Mutating a minibinder against a DUF7448 domain-containing protein

The target is a DUF7448 domain-containing protein, possibly a single domain of it: MEINKQDFEKVKDLLLYKKVIEWKEDYIILEDGTKVEVYCSDHDCCAWADGTFKNVELDAAITNVEYKVVKDNEWNEGRDTRESEAVLTLLHNQNVIAQNMVEADGGNGGYYYSVASLRIGNFELPILNA

The starting minibinder: GEERKIRRLINRFSHISEKIEERIDEFKKDGDKGSKEFKEKVENVLKDVKFKIYELSQLLRATDNPELREMIKSLLAKMKKFEEELEELLQ

Modelled complex:
Amino acid sequence: MEINKQDFEKVKDLLLYKKVIEWKEDYIILEDGTKVEVYCSDHDCCAWADGTFKNVELDAAITNVEYKVVKDNEWNEGRDTRESEAVLTLLHNQNVIAQNMVEADGGNGGYYYSVASLRIGNFELPILNA
Amino acid sequence: GEERKIRRLINRFSHISEKIEERIDEFKKDGDKGSKEFKEKVENVLKDVKFKIYELSQLLRATDNPELREMIKSLLAKMKKFEEELEELLQ
């Protein structure tokens, strides 16, 4: 799922030049108290979406944000479902200071749907679906 | 930690159980019961429910915290009820 330019600029406005001061696998906290998470905002039946943080470095300011879709509704024969995967990357200059591994699946047989949404404080944006 | 991961799984199963319950209610109201298409839809959800019962059983065996164990048992009971309802729809 591709994020349009206007929405991505809003994401940048909310994140840039703030330090990450706390993290767990499912969220980070910025220096202004803002919570950032990726979570399943919608789904049907057995389909699920998720986002998990890794490679988080505290006390470095976010100077750039990148988003890359790695799989887009790719059929997984072994799991009998459609899968989407993406990576949200937070950078301090050229160094990765946080990554969120985003995923969504289409449930058993690929008949269902799921949506992962990025939530930054009160702002919410769907970023990946299957 | 371990308990945080378990709570995240419980949340996932809880949301999935709500959607399965809604779908079972829809199946019960469907005017096309007995068709091949209807039965295939019910069987698909039943397969998922059976797998969720297995997953929840495994999670229960791996969970020591009494509060979390009660939440998992509640989800298990709900899924077993769904299994019975779905099997009845296939008769």

All structures and outcomes here come from computational prediction, not from measurement.

1. First comes R12→K/K41→L, and the predicted verdict is an improved binder. On helix 1, K12 lies against the target's W48 as the arginine did. On helix 2, K41 has no lasting contact, while L41 just grazes the target's Y112. These small differences hardly explain the gain, and neither mutation can be credited alone. Both are kept in the reference, the best design so far, on which each new mutant is built.

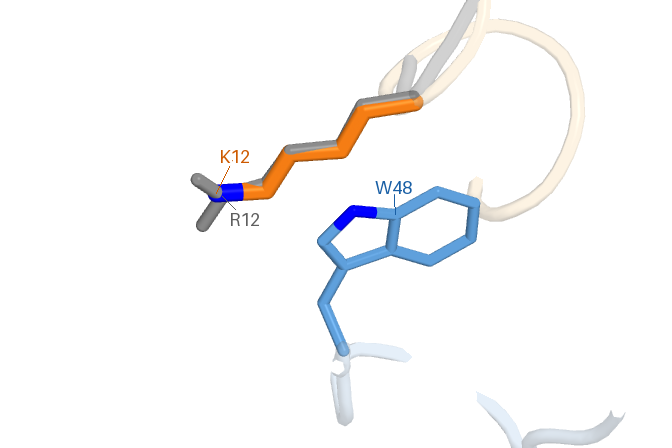
R12→K beside the target's W48, with the old side chain in gray, the new one in orange and target residues in blue. Dashes in these pictures mark polar contacts in a single prediction; the discussion ignores those that don't recur across predictions.

2. With R4→E/R23→K, predicted binding holds steady. R4, on helix 1, packs against the target's K24 and E25 and forms a salt bridge with D26. Glutamate gives up that bridge and sits near the like charge of E25, but packs against it and hydrogen-bonds to its backbone, which may compensate. Further along the helix, K23 keeps the salt bridge to the target's D44 but loses the packing on Y112. The reference stays.

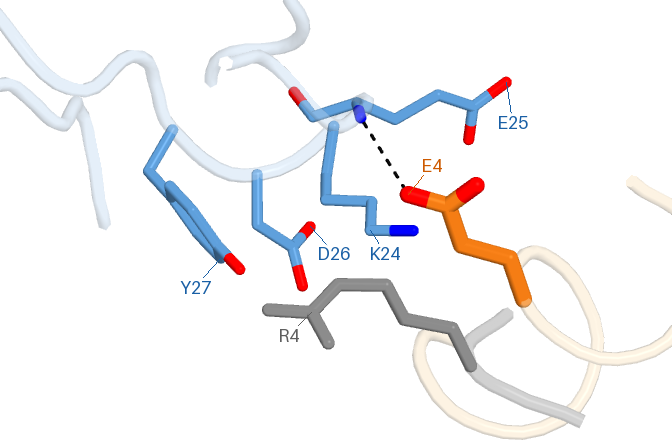
R4→E with the target's K24, E25, D26 and Y27.

3. Relative to the reference, R8→N makes the modelled interaction weaker. R8, on helix 1, lies across the target's E25 and D26 and forms a salt bridge with D50. Asparagine loses the bridge and only brushes the other two, so it is probably too short for this site. The binder's N44 also loses a hydrogen bond to the backbone of the target's N108.

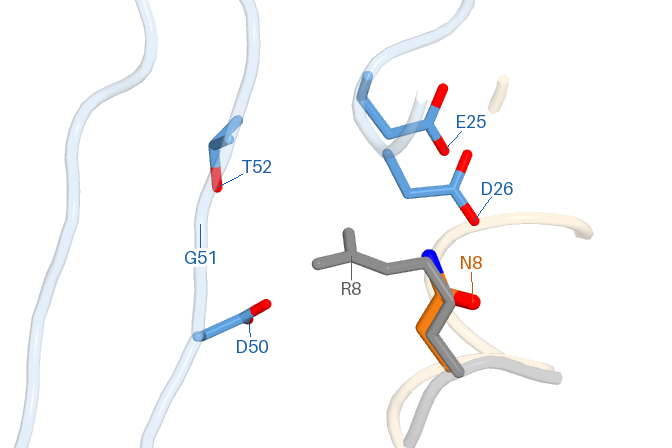
R8→N with the target's E25, D26 and D50.

4. Mutant R4→Y/R8→Y has greatly diminished predicted binding. The model cannot place it reliably, so there are no new contacts to read. Both arginines normally pair with target carboxylates, D26 and D50, and rigid, neutral rings plausibly suit this acidic patch poorly. The loss cannot be divided between the two mutations.

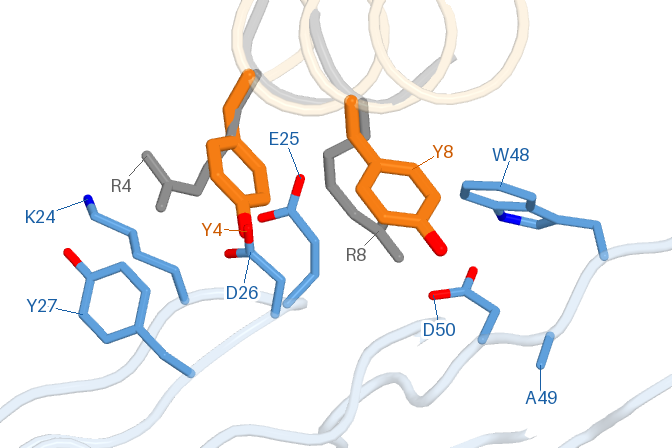
R4→Y/R8→Y laid onto the reference pose, near the target's K24, E25, D26 and D50.

5. For S57→N, the computed verdict is an equivalent binder. Neither side chain at this helix 2 position makes a lasting contact with the target, which fits the lack of effect. The reference keeps its serine.

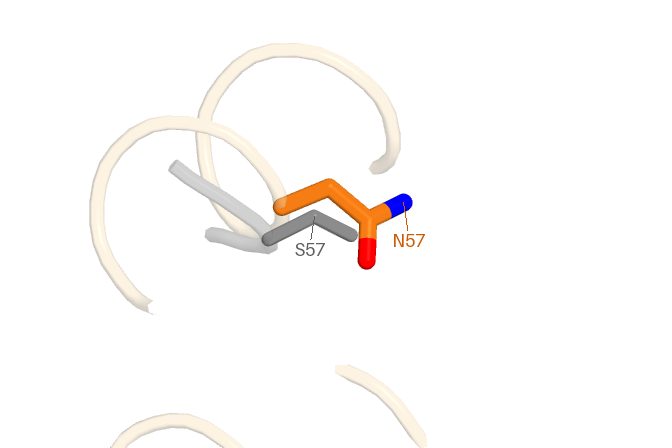
S57→N, with no target residue close enough to draw.

6. The takeaway for D25→E is that predicted binding does not move. This helix 1 residue of the binder gains a methylene and keeps its charge, and it engages the target in neither form. The mutation is not retained.

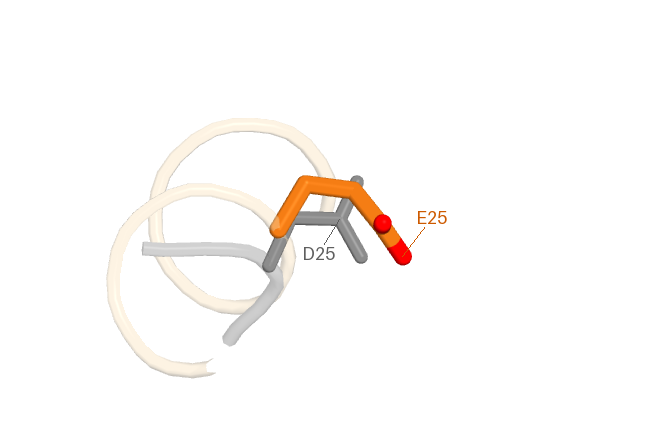
D25→E, with no target residue within drawing range.

7. Compared with the reference, K12→L/N44→S makes the predicted interaction far weaker. No trustworthy bound structure emerges. In the reference, K12 rests on the target's W48, while N44, on helix 2, hydrogen-bonds to the target's N108 and Y112 and packs against Y111. Serine is probably too short to maintain that network, but leucine at 12 could be just as responsible.

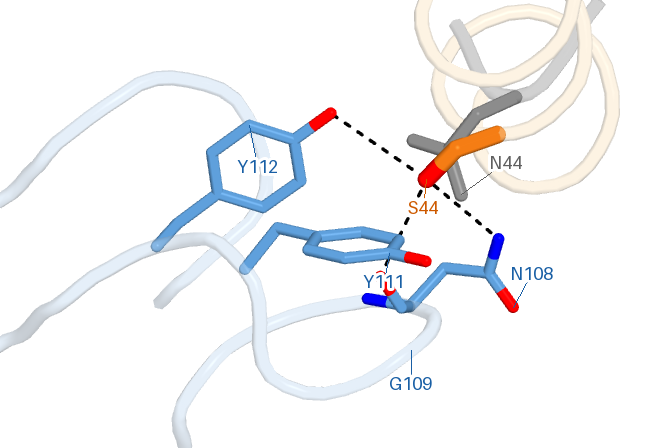
N44→S with the target's N108, G109, Y111 and Y112.

8. In mutant R8→M, modelled binding is preserved. Methionine cannot form the salt bridge to the target's D50, yet it still packs against E25 and D26, and the binder's G1 and K5 pick up contacts with E25. Set beside the asparagine result, this suggests that reach and packing supply much of what arginine offers here. With no gain, R8 stays.

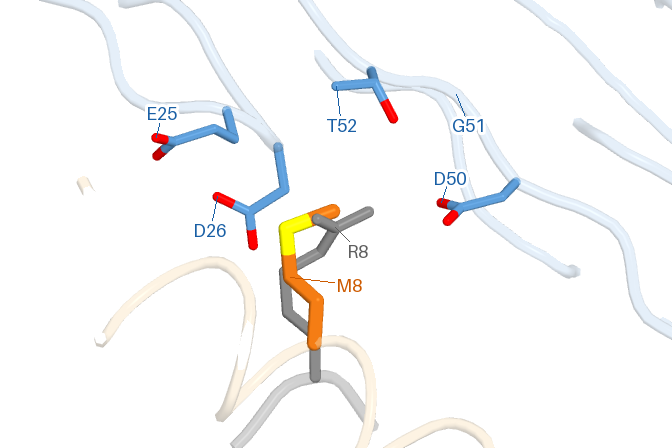
R8→M with the target's E25, D26 and D50.

9. H15→L gives an impaired binder in the prediction. Both side chains pack against the target's W48 from helix 1, and the binder's I16 even gains a contact with the target's H43, so the contacts do not explain the loss. Perhaps a flat, polar ring suits the tryptophan better than a branched aliphatic group does.

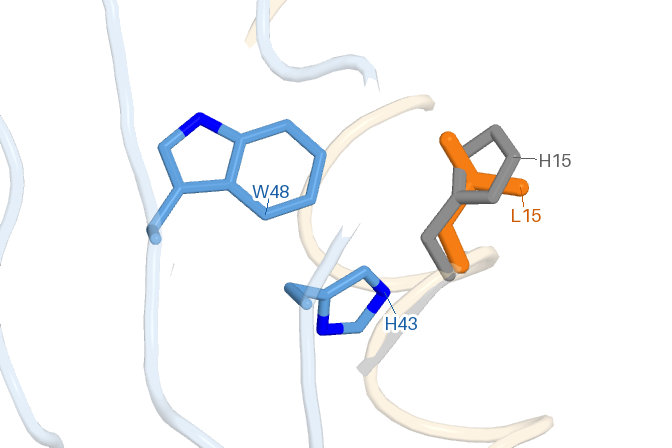
H15→L with the target's H43 and W48.

10. With R8→Q/R23→E, predicted binding deteriorates sharply. The mutant has no dependable docked arrangement. Glutamine removes the charge that pairs with the target's D50, and glutamate puts an acid where arginine pairs with the target's D44. Losing salt bridges at both ends of the contact surface may be too much, though this mutant cannot separate the two effects.

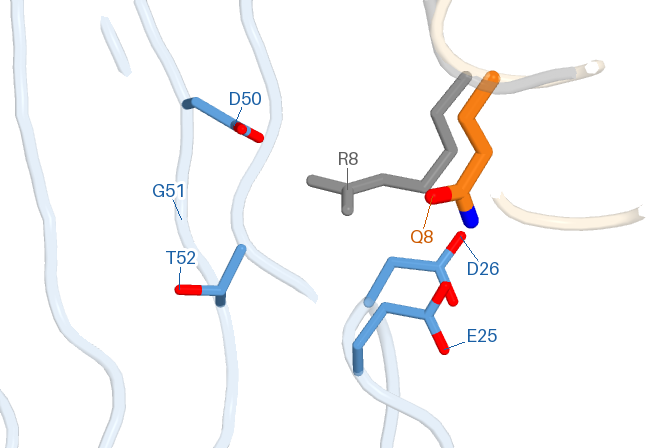
R8→Q laid onto the reference pose, near the target's E25, D26 and D50.

11. Against the reference, R4→K weakens the computed interaction. Lysine keeps the salt bridge to the target's D26 but loses the packing on K24 and E25, and the binder's R8 comes away from D26. Positive charge alone is apparently not enough. The lost packing may matter, since glutamate retained some and its double mutant held level.

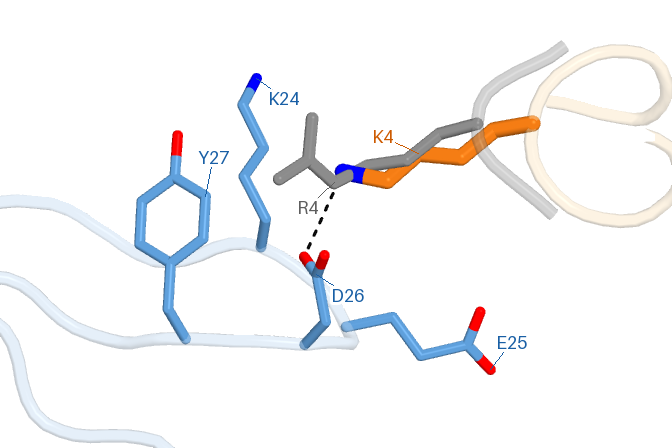
R4→K with the target's K24, E25 and D26.

12. Mutant G1→S/R4→D leaves predicted binding intact. At the N-terminus, serine drops glycine's faint contact with the target's E25. D4 loses the bridge to D26 and only skims K24, while the binder's K5 now packs against E25. So lost packing at position 4 need not be costly, and the contacts do not explain why this pair fares better than lysine. The reference is unchanged.

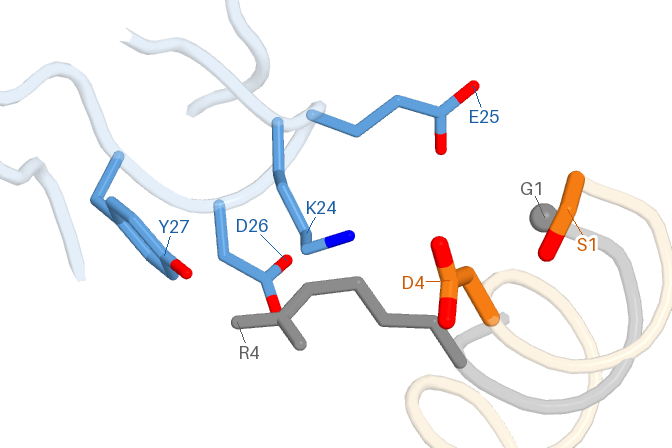
G1→S/R4→D with the target's K24, E25 and D26.

13. For D48→N, the predicted verdict is a better binder. On helix 2, D48 packs against the target's C46. Asparagine keeps that contact, adds packing on the target's N108 and hydrogen-bonds to its backbone. The amide can donate a hydrogen bond where the carboxylate cannot, and it removes a negative charge facing an acidic target, both likely advantages. Elsewhere, the binder's I20 and V45 settle against C46 and C45 respectively, and R8 gains a salt bridge to D26, although the backbone of N44 loses its bond to N108. N48 joins K12 and L41 in the new reference.

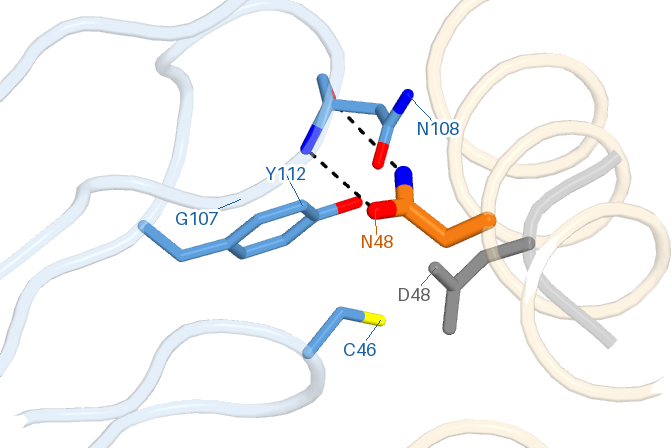
D48→N with the target's C46, G107, N108 and Y112.

14. With E84→A, expected binding stays level. The position is on helix 3 and has no steady contact with the target before or after, so trimming the side chain has little to act on. E84 remains.

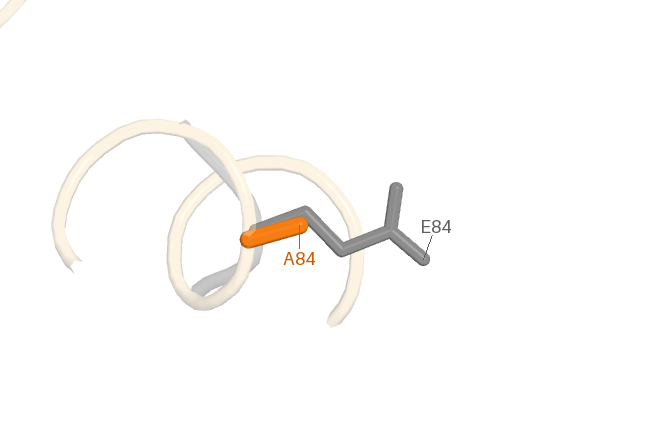
E84→A, with no target residue near enough to show.

15. Relative to the reference, R8→E makes the modelled interaction much weaker. The prediction yields no convincing complex. In this reference, R8 forms salt bridges with the target's E25, D26 and D50, and a carboxylate among those acids would presumably be repelled. Neutral methionine was tolerated here, albeit in the earlier reference, which suggests that reversing the charge costs more than removing it.

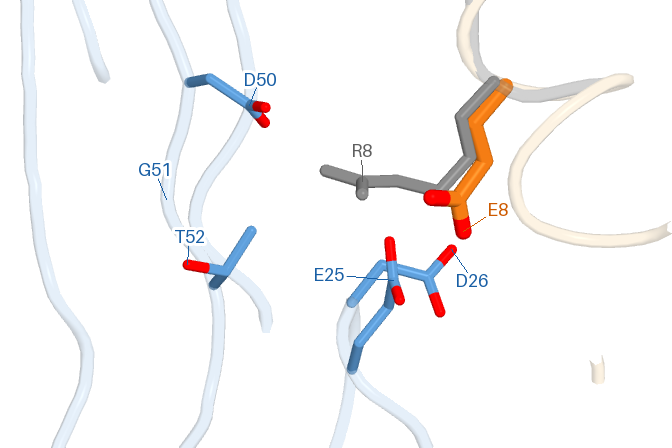
R8→E laid onto the reference pose, near the target's E25, D26 and D50.

16. In mutant R23→E, predicted binding is maintained. The salt bridge to the target's D44 becomes a like-charge approach, and the packing on Y112 goes. The binder's N44 loses its hydrogen bonds to N108 and Y112, while the backbone of V45 gains one to Y112. The contacts leave this tolerance largely unexplained. The result points toward Q8, or the combination, as the trouble in R8→Q/R23→E, though that mutant lacked N48. R23 stays.

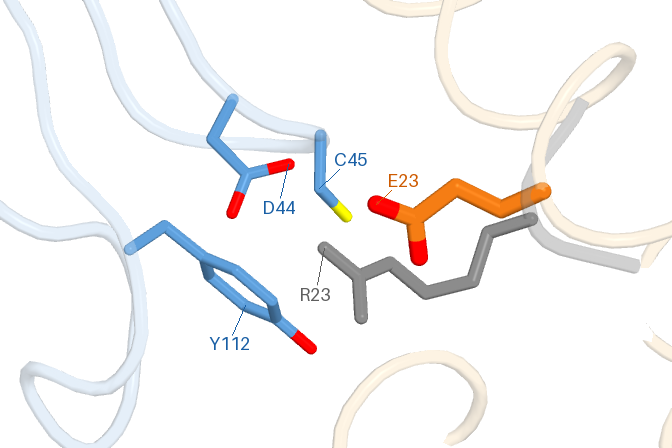
R23→E with the target's D44, C45 and Y112.

17. G1→S/K52→F is predicted to be an equivalent binder. S1 just grazes the target's E25, where glycine has no steady contact in this reference. On helix 2, K52 lightly touches the target's C46 and N108, whereas phenylalanine packs properly against C46. The added hydrophobic contact brings no evident gain, and neither mutation is kept.

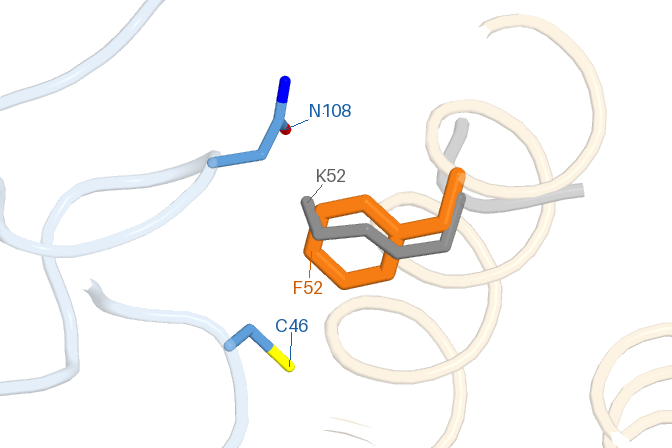
K52→F with the target's C46 and N108.

The best design is the one from mutant 13, carrying R12→K/K41→L/D48→N. Its interface is confidently modelled, and its predicted binding is far better than that of the starting design.

Its sequence: GEERKIRRLINKFSHISEKIEERIDEFKKDGDKGSKEFKELVENVLKNVKFKIYELSQLLRATDNPELREMIKSLLAKMKKFEEELEELLQ

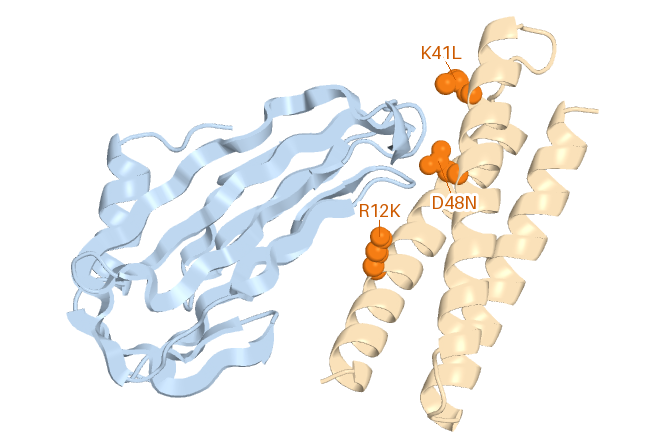
The final complex, with the target in pale blue, the binder in pale orange and side chains that differ from the start as orange spheres.

For this target, the predictions favor a long side chain at binder position 8, facing the acidic E25, D26 and D50. Arginine fits and methionine is tolerated, while asparagine and especially glutamate should be avoided. Arginine also serves at position 4, where lysine does worse, yet acids are tolerated in double mutants. Tyrosines at both 4 and 8 fare very badly.

Against the target's W48, the favored design presents K12 and H15, with histidine preferred to leucine at 15. The binder's I16, I20 and V45 cover the target's C45 and C46, K19 lies against H43 and C45, and K47 pairs with D80, though none of these was mutated. At the target's N108, Y111 and Y112, the predictions favor neutral amides: asparagine over aspartate at binder position 48, and probably asparagine at 44, which was only changed together with position 12.

The salt bridge from R23 to the target's D44 appears dispensable once N48 is present. Added bulk at binder position 52 and mutations away from the interface, at 25, 57 and 84, bring no predicted benefit.